The target was the ADF-H domain-containing protein of Acanthamoeba castellanii.

Target sequence: MSIVSGTGAVHLTDDVRSAVVAVSKRYHFTTTTSASDNSPLFVPFCTLKFVDGKQSCLTIDTVSATTPASSSSSDSGSEMAAATWESLVASLPRDQCRMAVAQMPWRAHADGVVRSRLVFILWAPEATSTKERMVASMFAKGAKGLIDQWGAGMSLPIQAAGVDDLALEDVEDKIRAKATVK

Starting nanobody, numbered sequentially along the chain: QVQLVETGGGLVQTGGSLRLSCKASGRTFGIAAIGWFRQAPGKERDFVAKIIIVVDIKTYADSVKGRFTISRDNASNMVYLLMNNLKPEDTAVYYCAAITGGVVTISNREEFNYWGQGTQVTVSS

Structure prediction before any mutation:
Amino acid sequence: MSIVSGTGAVHLTDDVRSAVVAVSKRYHFTTTTSASDNSPLFVPFCTLKFVDGKQSCLTIDTVSATTPASSSSSDSGSEMAAATWESLVASLPRDQCRMAVAQMPWRAHADGVVRSRLVFILWAPEATSTKERMVASMFAKGAKGLIDQWGAGMSLPIQAAGVDDLALEDVEDKIRAKATVK
Amino acid sequence: QVQLVETGGGLVQTGGSLRLSCKASGRTFGIAAIGWFRQAPGKERDFVAKIIIVVDIKTYADSVKGRFTISRDNASNMVYLLMNNLKPEDTAVYYCAAITGGVVTISNREEFNYWGQGTQVTVSS
């Protein structure tokens, strides 16, 4: 376990920092022009779990990886977003809390341009105890603070108790509601 | 369409060191992770170490922590396993394996898509 930042009540491992930095990059929206086989993989999302026996320490649960070749066309950006989101939702256990960080592509209605937004998810499903959900909620603000620091920007917070709270259209609407260009 | 070739195996005395190399060729830009596994005769294949390339996250089996180091050279598509303080129980055929990209979740339990031919490591008393 790596040295933990001194931000108070919550600790994130060095692996979390590495994953957050990777998710914060927007490779899949800018690397499209000439060399799909030469393009580096990018990391659409990662999920975090509490370390067993340490409720204030979070480590990596999953890291996704994808190629930018499927994201280079205008239509494939929306299809990649849906497939990525389905994979993220599938990775969330129904009986344990998680946190997640995702780079979400979205298309503005006004100009049709694909943009991206960093999203922070607190996954606190109904099948967990009230105590477990309260503990996860207590550490979520601190975890998001470190994640925003490492990602050099303010992630959009989402709290979910079930899959219905993570409908892609609803998340896209939340992103659009906060955007300058809608 | 990834090919993996292991080199660097051999005979070494207890306490000695070896460095295994895994050279990837073919469509290597899609490789998300490289792992090392080992198999002694009559035993199941065991996880040794992996590197999740996209995030440079390294994980190790408990039996090798502190003794083995996985590393990567991006320029040459080489992944290395430096094995220090070798013990007779480290004797096995060592395999390099890869996970190729796509929309996938990478975890400690992911199945690896591509495998090398293996290289023998023998640690004598």

All structures and binding changes described here were computational predictions, not experimental observations.

The first variant, Val54 to Leu in CDR2, was flagged as probably neutral for predicted affinity. Valine lay against target Leu41 and Val43, whereas leucine met Phe42 and Val43. Exchanging one hydrophobic partner for another apparently offered no advantage, and the starting sequence remained the working design.

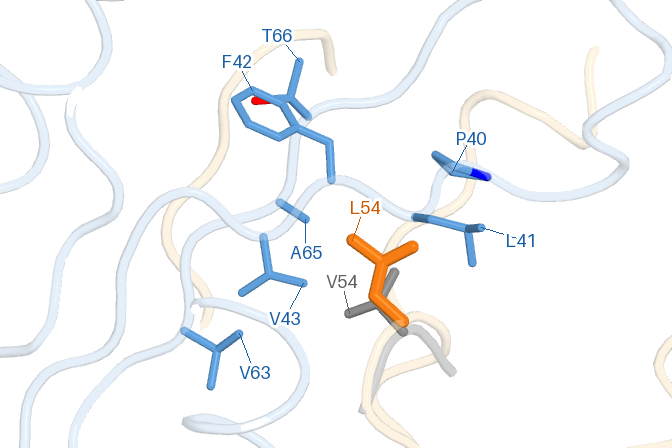
Val54 to Leu near target Leu41, Phe42 and Val43, with the old side chain gray, the new one orange and target residues blue. Each close-up shows one of several predicted models, with close polar atoms joined by dashes; the text counts only contacts that most of the models share.

Compared with the working design, the binder carrying Ile106 to Tyr in CDR3 showed little change in predicted affinity. Isoleucine made a backbone hydrogen bond with target Val63. Tyrosine paired with the backbone of Asp61 on the same strand, rested against Ile60 and hydrogen-bonded to Asp15. The old and new interactions seemed to balance, and isoleucine was retained.

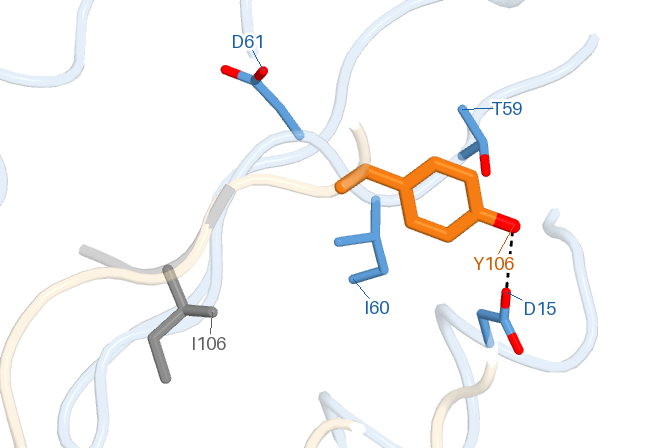
Ile106 to Tyr near target Asp15, Ile60 and Asp61, with the old binder superposed on the new pose.

The binder bearing Val55 to Ala in CDR2 was predicted to engage the target about as tightly as the working design. Alanine gave up valine's contact with target Val63 and only grazed the helical Ser18, Ala19 and Ala22. Binder Phe29 also left target Asn38, although a new backbone hydrogen bond from binder Gly102 to target Thr66 may have compensated. The mutation was not adopted.

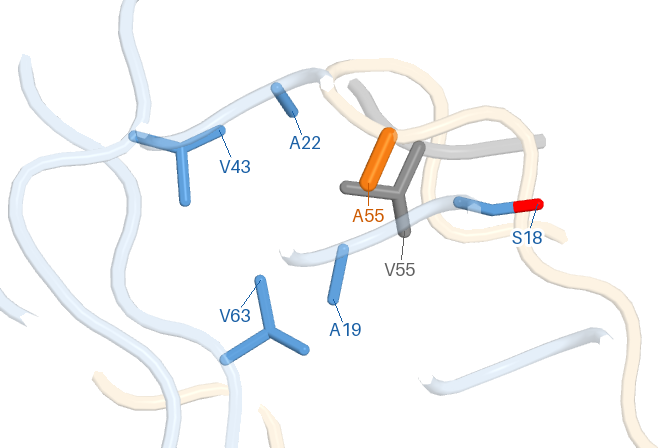
Val55 to Ala beside target Ser18, Ala19, Ala22 and Val63.

Introducing Phe29 to Ile in CDR1 gave tighter predicted binding. Phenylalanine had contacted Asn38 in a target loop, and isoleucine reached both Asn38 and Ser39. The branched side chain may have fitted this stretch of loop more closely. This variant became the working design.

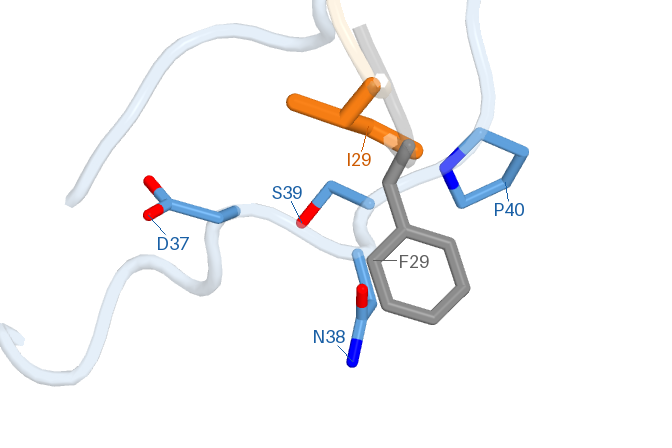
Phe29 to Ile beside target Asn38 and Ser39.

For Arg27 to Gln in CDR1 together with Ile52 to Leu in CDR2, the model expected binding to fall. Neither residue at position 27 made a stable contact, and both at 52 met target Val63. The pose nevertheless moved: binder Gly102 switched its backbone pairing from target Ala65 to Thr67, and binder Val103 left target Phe45 and Thr62. Binder Val104 and Thr105 took over Ala65 and Phe45, respectively, so CDR3 had apparently slipped along the target. Neither mutation could be singled out, and both were dropped.

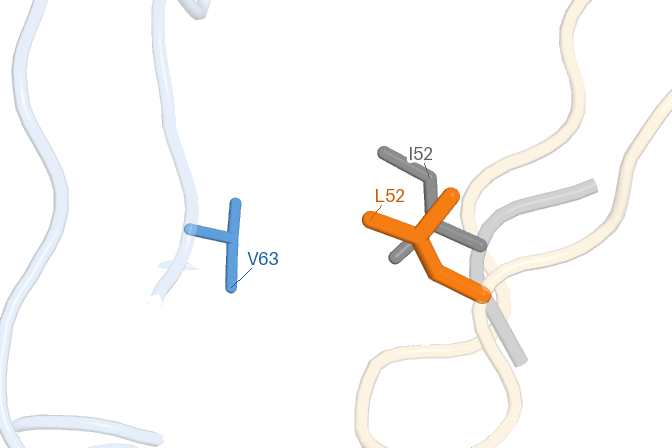
Ile52 to Leu beside target Val63.

The variant combining Ile29 to Thr and Ala32 to Gly, both in CDR1, was predicted to bind worse. Threonine kept target Asn38 but lost Ser39, while glycine retained only the faint contact with Ala65 from alanine's light touch on Leu41 and Ala65. Reduced nonpolar surface or a more flexible loop could have been responsible. Ile29 and Ala32 stayed.

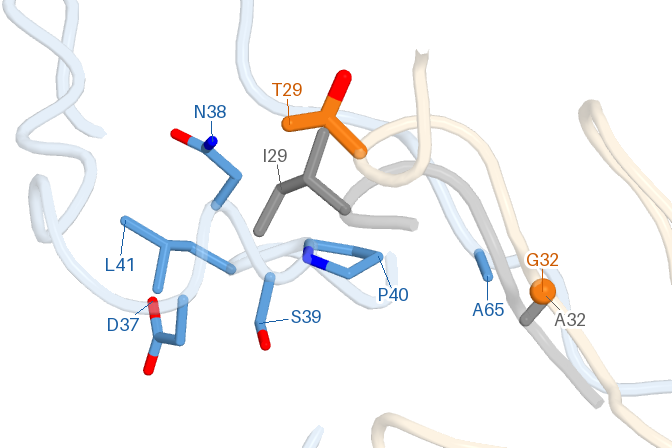
Ile29 to Thr and Ala32 to Gly near target Asn38, Ser39, Leu41 and Ala65.

Arg27 to Glu with Val103 to Tyr in CDR3 was flagged for a predicted loss of affinity. Position 27 again had no lasting contact. Valine had sat against target Phe45 and Thr62, but tyrosine lay against Thr66, Ala83 and Thr84. The ring may have been too large for valine's site, though the charge reversal could also have mattered. The pair was set aside.

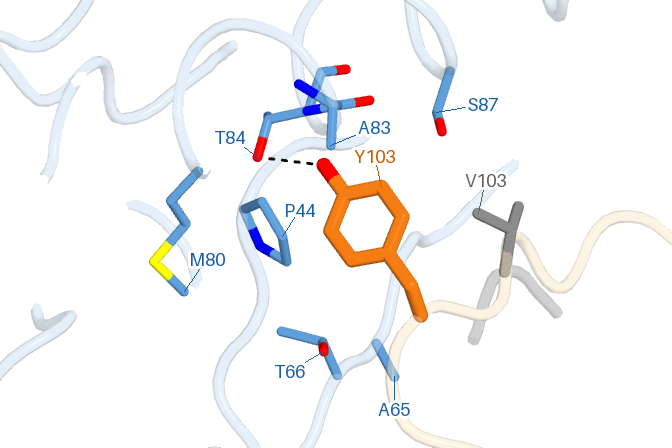
Val103 to Tyr near target Thr66, Ala83 and Thr84, with the old binder superposed on the new pose.

Relative to the working design, the binder carrying Val55 to Tyr showed a large loss of predicted affinity. Tyrosine kept target Val63 and added Ala22, but the binder shifted, pulling its Val54 off target Leu41 and Val43 and its Ile29 off Ser39. Since alanine had been tolerated here, the space between helix and strand was probably too narrow for a ring. Valine was kept.

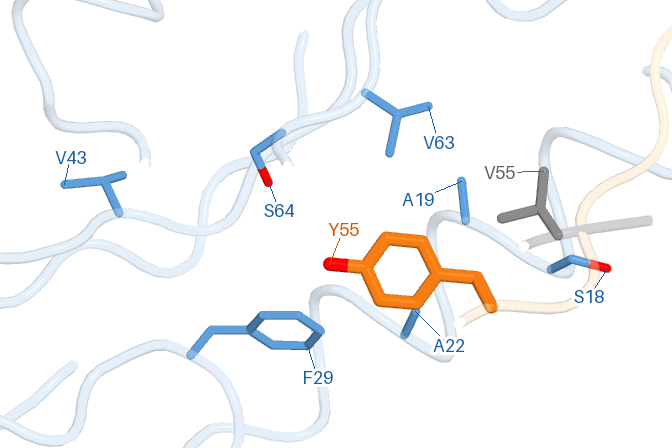
Val55 to Tyr near target Ala19, Ala22, Val43 and Val63.

The binder bearing Ile31 to Pro in CDR1 and Ile57 to Met in CDR2 was modelled as binding less tightly than the working design. Position 31 only brushed target Leu41 in either form, while methionine added Ile60 to isoleucine's contact with Asp15. In the altered pose, binder Ile29 reached target Thr67 and binder Val55 reached Ala19, but Gly102 and Val103 in CDR3 lost their usual partners. That loss may have outweighed the gains, and neither mutation was kept.

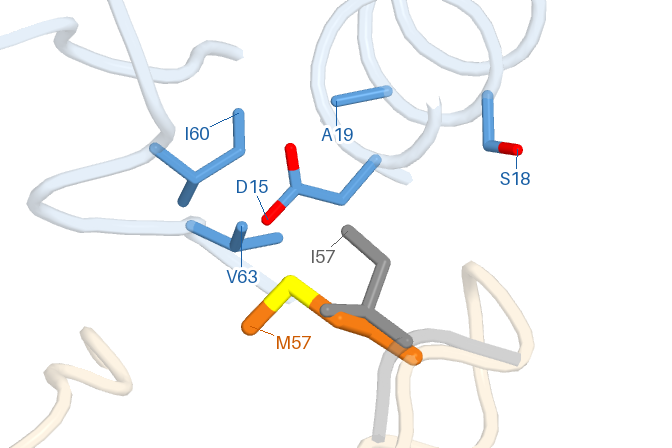
Ile57 to Met beside target Asp15 and Ile60.

Introducing Ile29 to Met alongside Ile57 to Met loosened predicted binding. Met29 touched target Asp37 and Asn38 instead of Asn38 and Ser39, and Met57 again reached Ile60. The pose changed, with binder Gly102 moving to target Thr67 and binder Val103 leaving Phase45's side of the interface and losing Thr62. This recurrence cast suspicion on Met57, though it was never tested alone. Both mutations were discarded.

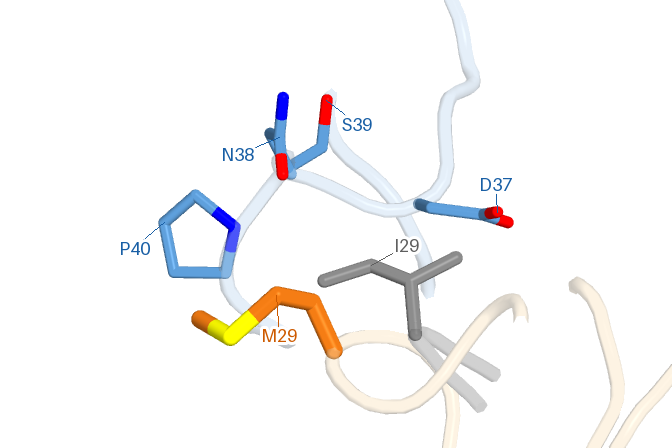
Ile29 to Met beside target Asp37, Asn38 and Ser39.

For Gly30 to Ile in CDR1, binding was expected to fall. Glycine had scarcely reached target Leu41, whereas isoleucine pressed against Leu41, Thr66 and Thr67. The added bulk seemed to displace the binder, whose Ile29 lost target Ser39 and whose Val103 lost Phe45. Glycine was retained.

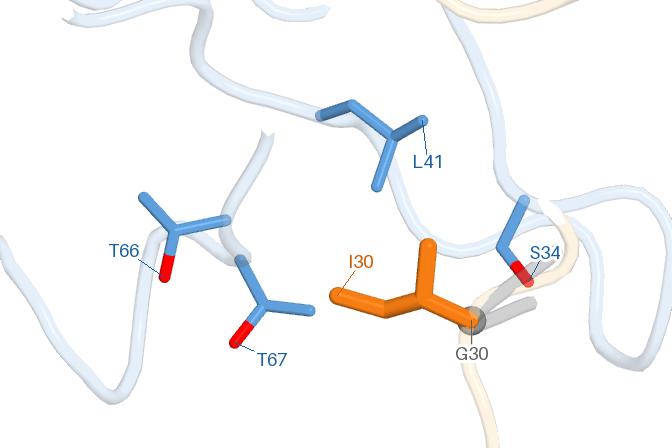
Gly30 to Ile among target Leu41, Thr66 and Thr67.

The Gly102 to Met variant, in CDR3, came out as a weaker predicted binder. Glycine's backbone bond with target Ala65 gave way to bonds with Thr66 and Thr67. As the pose moved, binder Val104 changed backbone partner from target Val63 to Ala65, and binder Thr105 replaced Val103 against target Phase45. A side chain at 102 apparently favored this slipped alignment, and the mutation was rejected.

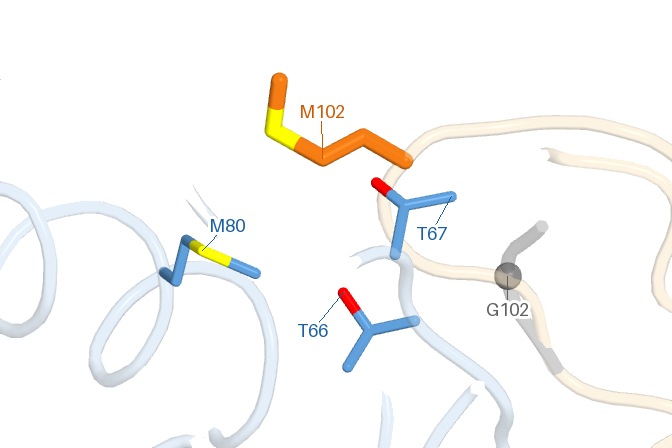
Gly102 to Met near target Thr66 and Thr67, with the old binder superposed on the new pose.

Val104 to Ile in CDR3 was flagged for a predicted gain in affinity. Both residues made the same backbone hydrogen bond with target Val63, so the contacts did not explain the gain. Isoleucine may have added nonpolar surface while preserving the β-branching that suits strand pairing. It joined Ile29 in the working design.

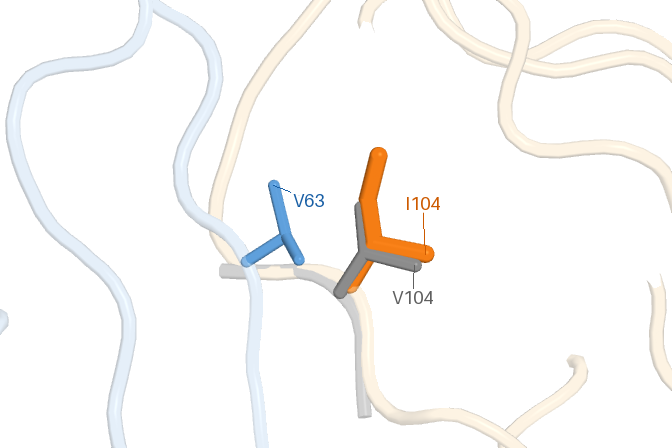
Val104 to Ile beside target Val63.

Against this working design, the binder carrying Val55 to Ile and Gly102 to Val showed a large drop in predicted affinity. Ile55 added target Ser18 to valine's contacts with Ala19 and Val63, and Val102 kept the backbone bond with Ala65. The contacts offered no clear explanation, although crowding at either position was plausible. Neither mutation was carried forward.

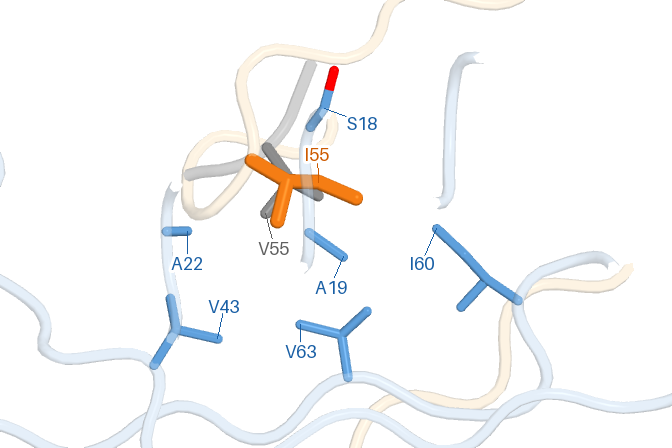
Val55 to Ile near target Ser18, Ala19 and Val63.

The binder bearing Thr100 to Tyr and Gly102 to Ser, both in CDR3, was predicted to hold the target less tightly. Position 100 made no persistent contact before or after. Serine, like methionine, bonded with target Thr66 and Thr67 instead of Ala65. Binder Ile104 moved its pairing from target Val63 to Ala65, and binder Val103 lost Thr62. Even a small side chain might therefore disturb the alignment, although Tyr100 could have contributed. The working design stood.

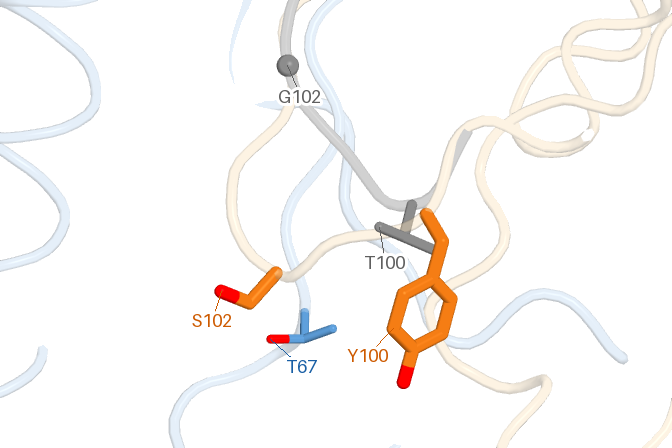
Gly102 to Ser and Thr100 to Tyr with target Thr67, the old binder superposed on the new pose.

Introducing Arg27 to Asn weakened predicted binding. In this background arginine lightly touched target Asp37, while asparagine made no sustained contact. Loss of a long-range charge attraction would also fit the earlier glutamine and glutamate variants, but the contact evidence was thin. Arginine remained.

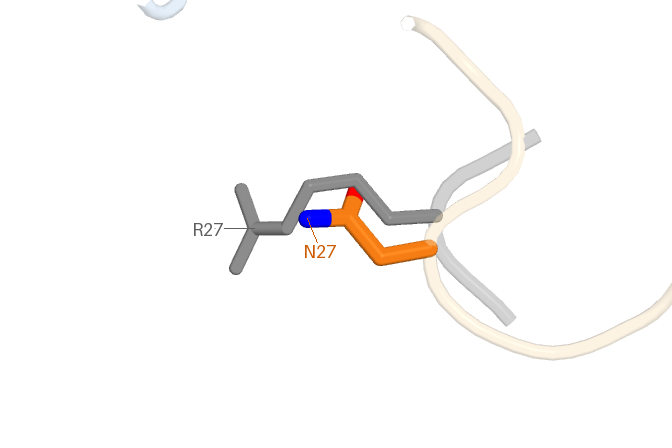
Arg27 to Asn, with the old binder superposed on the new pose and no target residue near enough to be drawn.

For Val103 to Phe, the model expected binding to decline. Like tyrosine, phenylalanine abandoned target Phe45 and Thr62 for Thr66, Ala83 and Thr84, although binder Thr105 picked up Thr62. This single mutation supported the inference that an aromatic ring fitted poorly in valine's site. Val103 was kept.

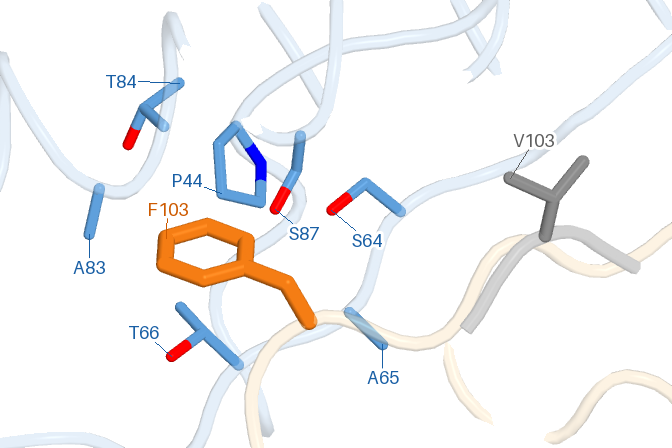
Val103 to Phe near target Thr66, Ala83 and Thr84, with the old binder superposed on the new pose.

The variant combining Ile29 to Tyr and Ile31 to Trp was predicted to bind better. In the working design, Ile29 by now only skimmed target Asn38, Pro40 and Leu41. Tyrosine settled against Ser39, Leu41, Thr67 and Pro68, its broad ring plausibly bridging two target loops. Tryptophan, like isoleucine, merely grazed Leu41. The contacts pointed to Tyr29, but the mutations were not separated, and both were adopted.

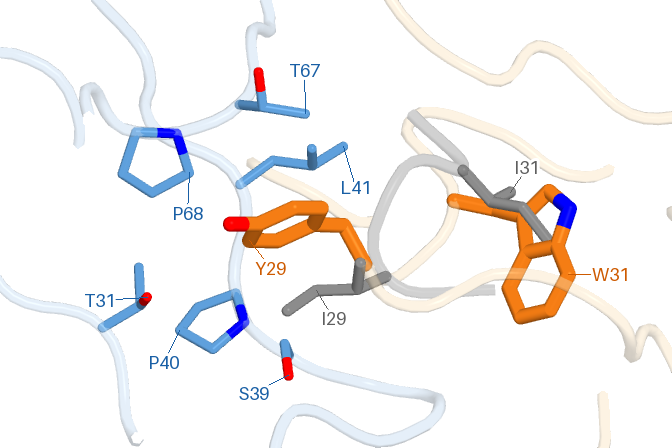
Ile29 to Tyr and Ile31 to Trp near target Ser39, Leu41, Thr67 and Pro68.

This variant, carrying Tyr29, Trp31 and Ile104, was the best design overall. It had a confidently modelled interface and was predicted to bind far better than the starting nanobody.

Final sequence: QVQLVETGGGLVQTGGSLRLSCKASGRTYGWAAIGWFRQAPGKERDFVAKIIIVVDIKTYADSVKGRFTISRDNASNMVYLLMNNLKPEDTAVYYCAAITGGVITISNREEFNYWGQGTQVTVSS

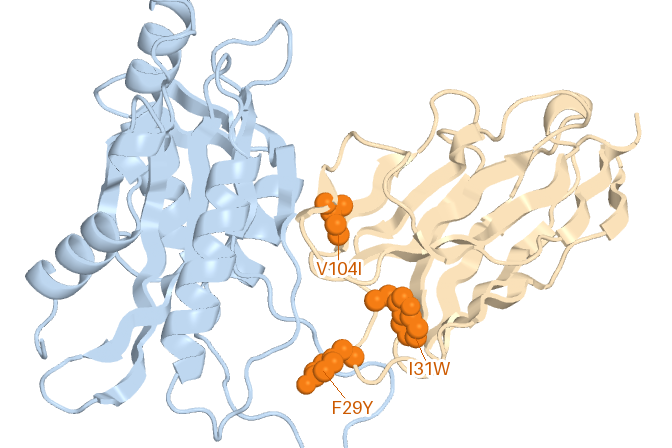
The final complex, with the target pale blue, the binder pale orange and side chains differing from the start as orange spheres.

Overall, the predictions favored a CDR3 aligned with the target strand and adjoining loop, with binder Gly102, Ile104 and Ile106 bonded backbone to backbone with target Ala65, Val63 and Asp61, respectively. Glycine was preferred at 102, compact valine at 103 against target Phe45 and Thr62, and isoleucine at 104. Binder Thr105 also rested on Thr62, and position 106 accepted isoleucine or tyrosine.

In CDR2, the predictions favored modest aliphatic side chains: valine or leucine at 54 against target Val43, valine or alanine at 55 near Ala19, and isoleucine at 57 beside Asp15. In CDR1, they favored Arg27, Gly30, whose backbone finally bonded with target Ser39, and Tyr29 spanning the target loops, accompanied by Trp31. Binder Thr28 and framework Asn77 added contacts with target Ala35 and Asn38. The changes to avoid, according to the predictions, were bulk at binder positions 30 and 55, side chains at 102, aromatic rings at 103, and extra contacts gained at the cost of the CDR3 alignment.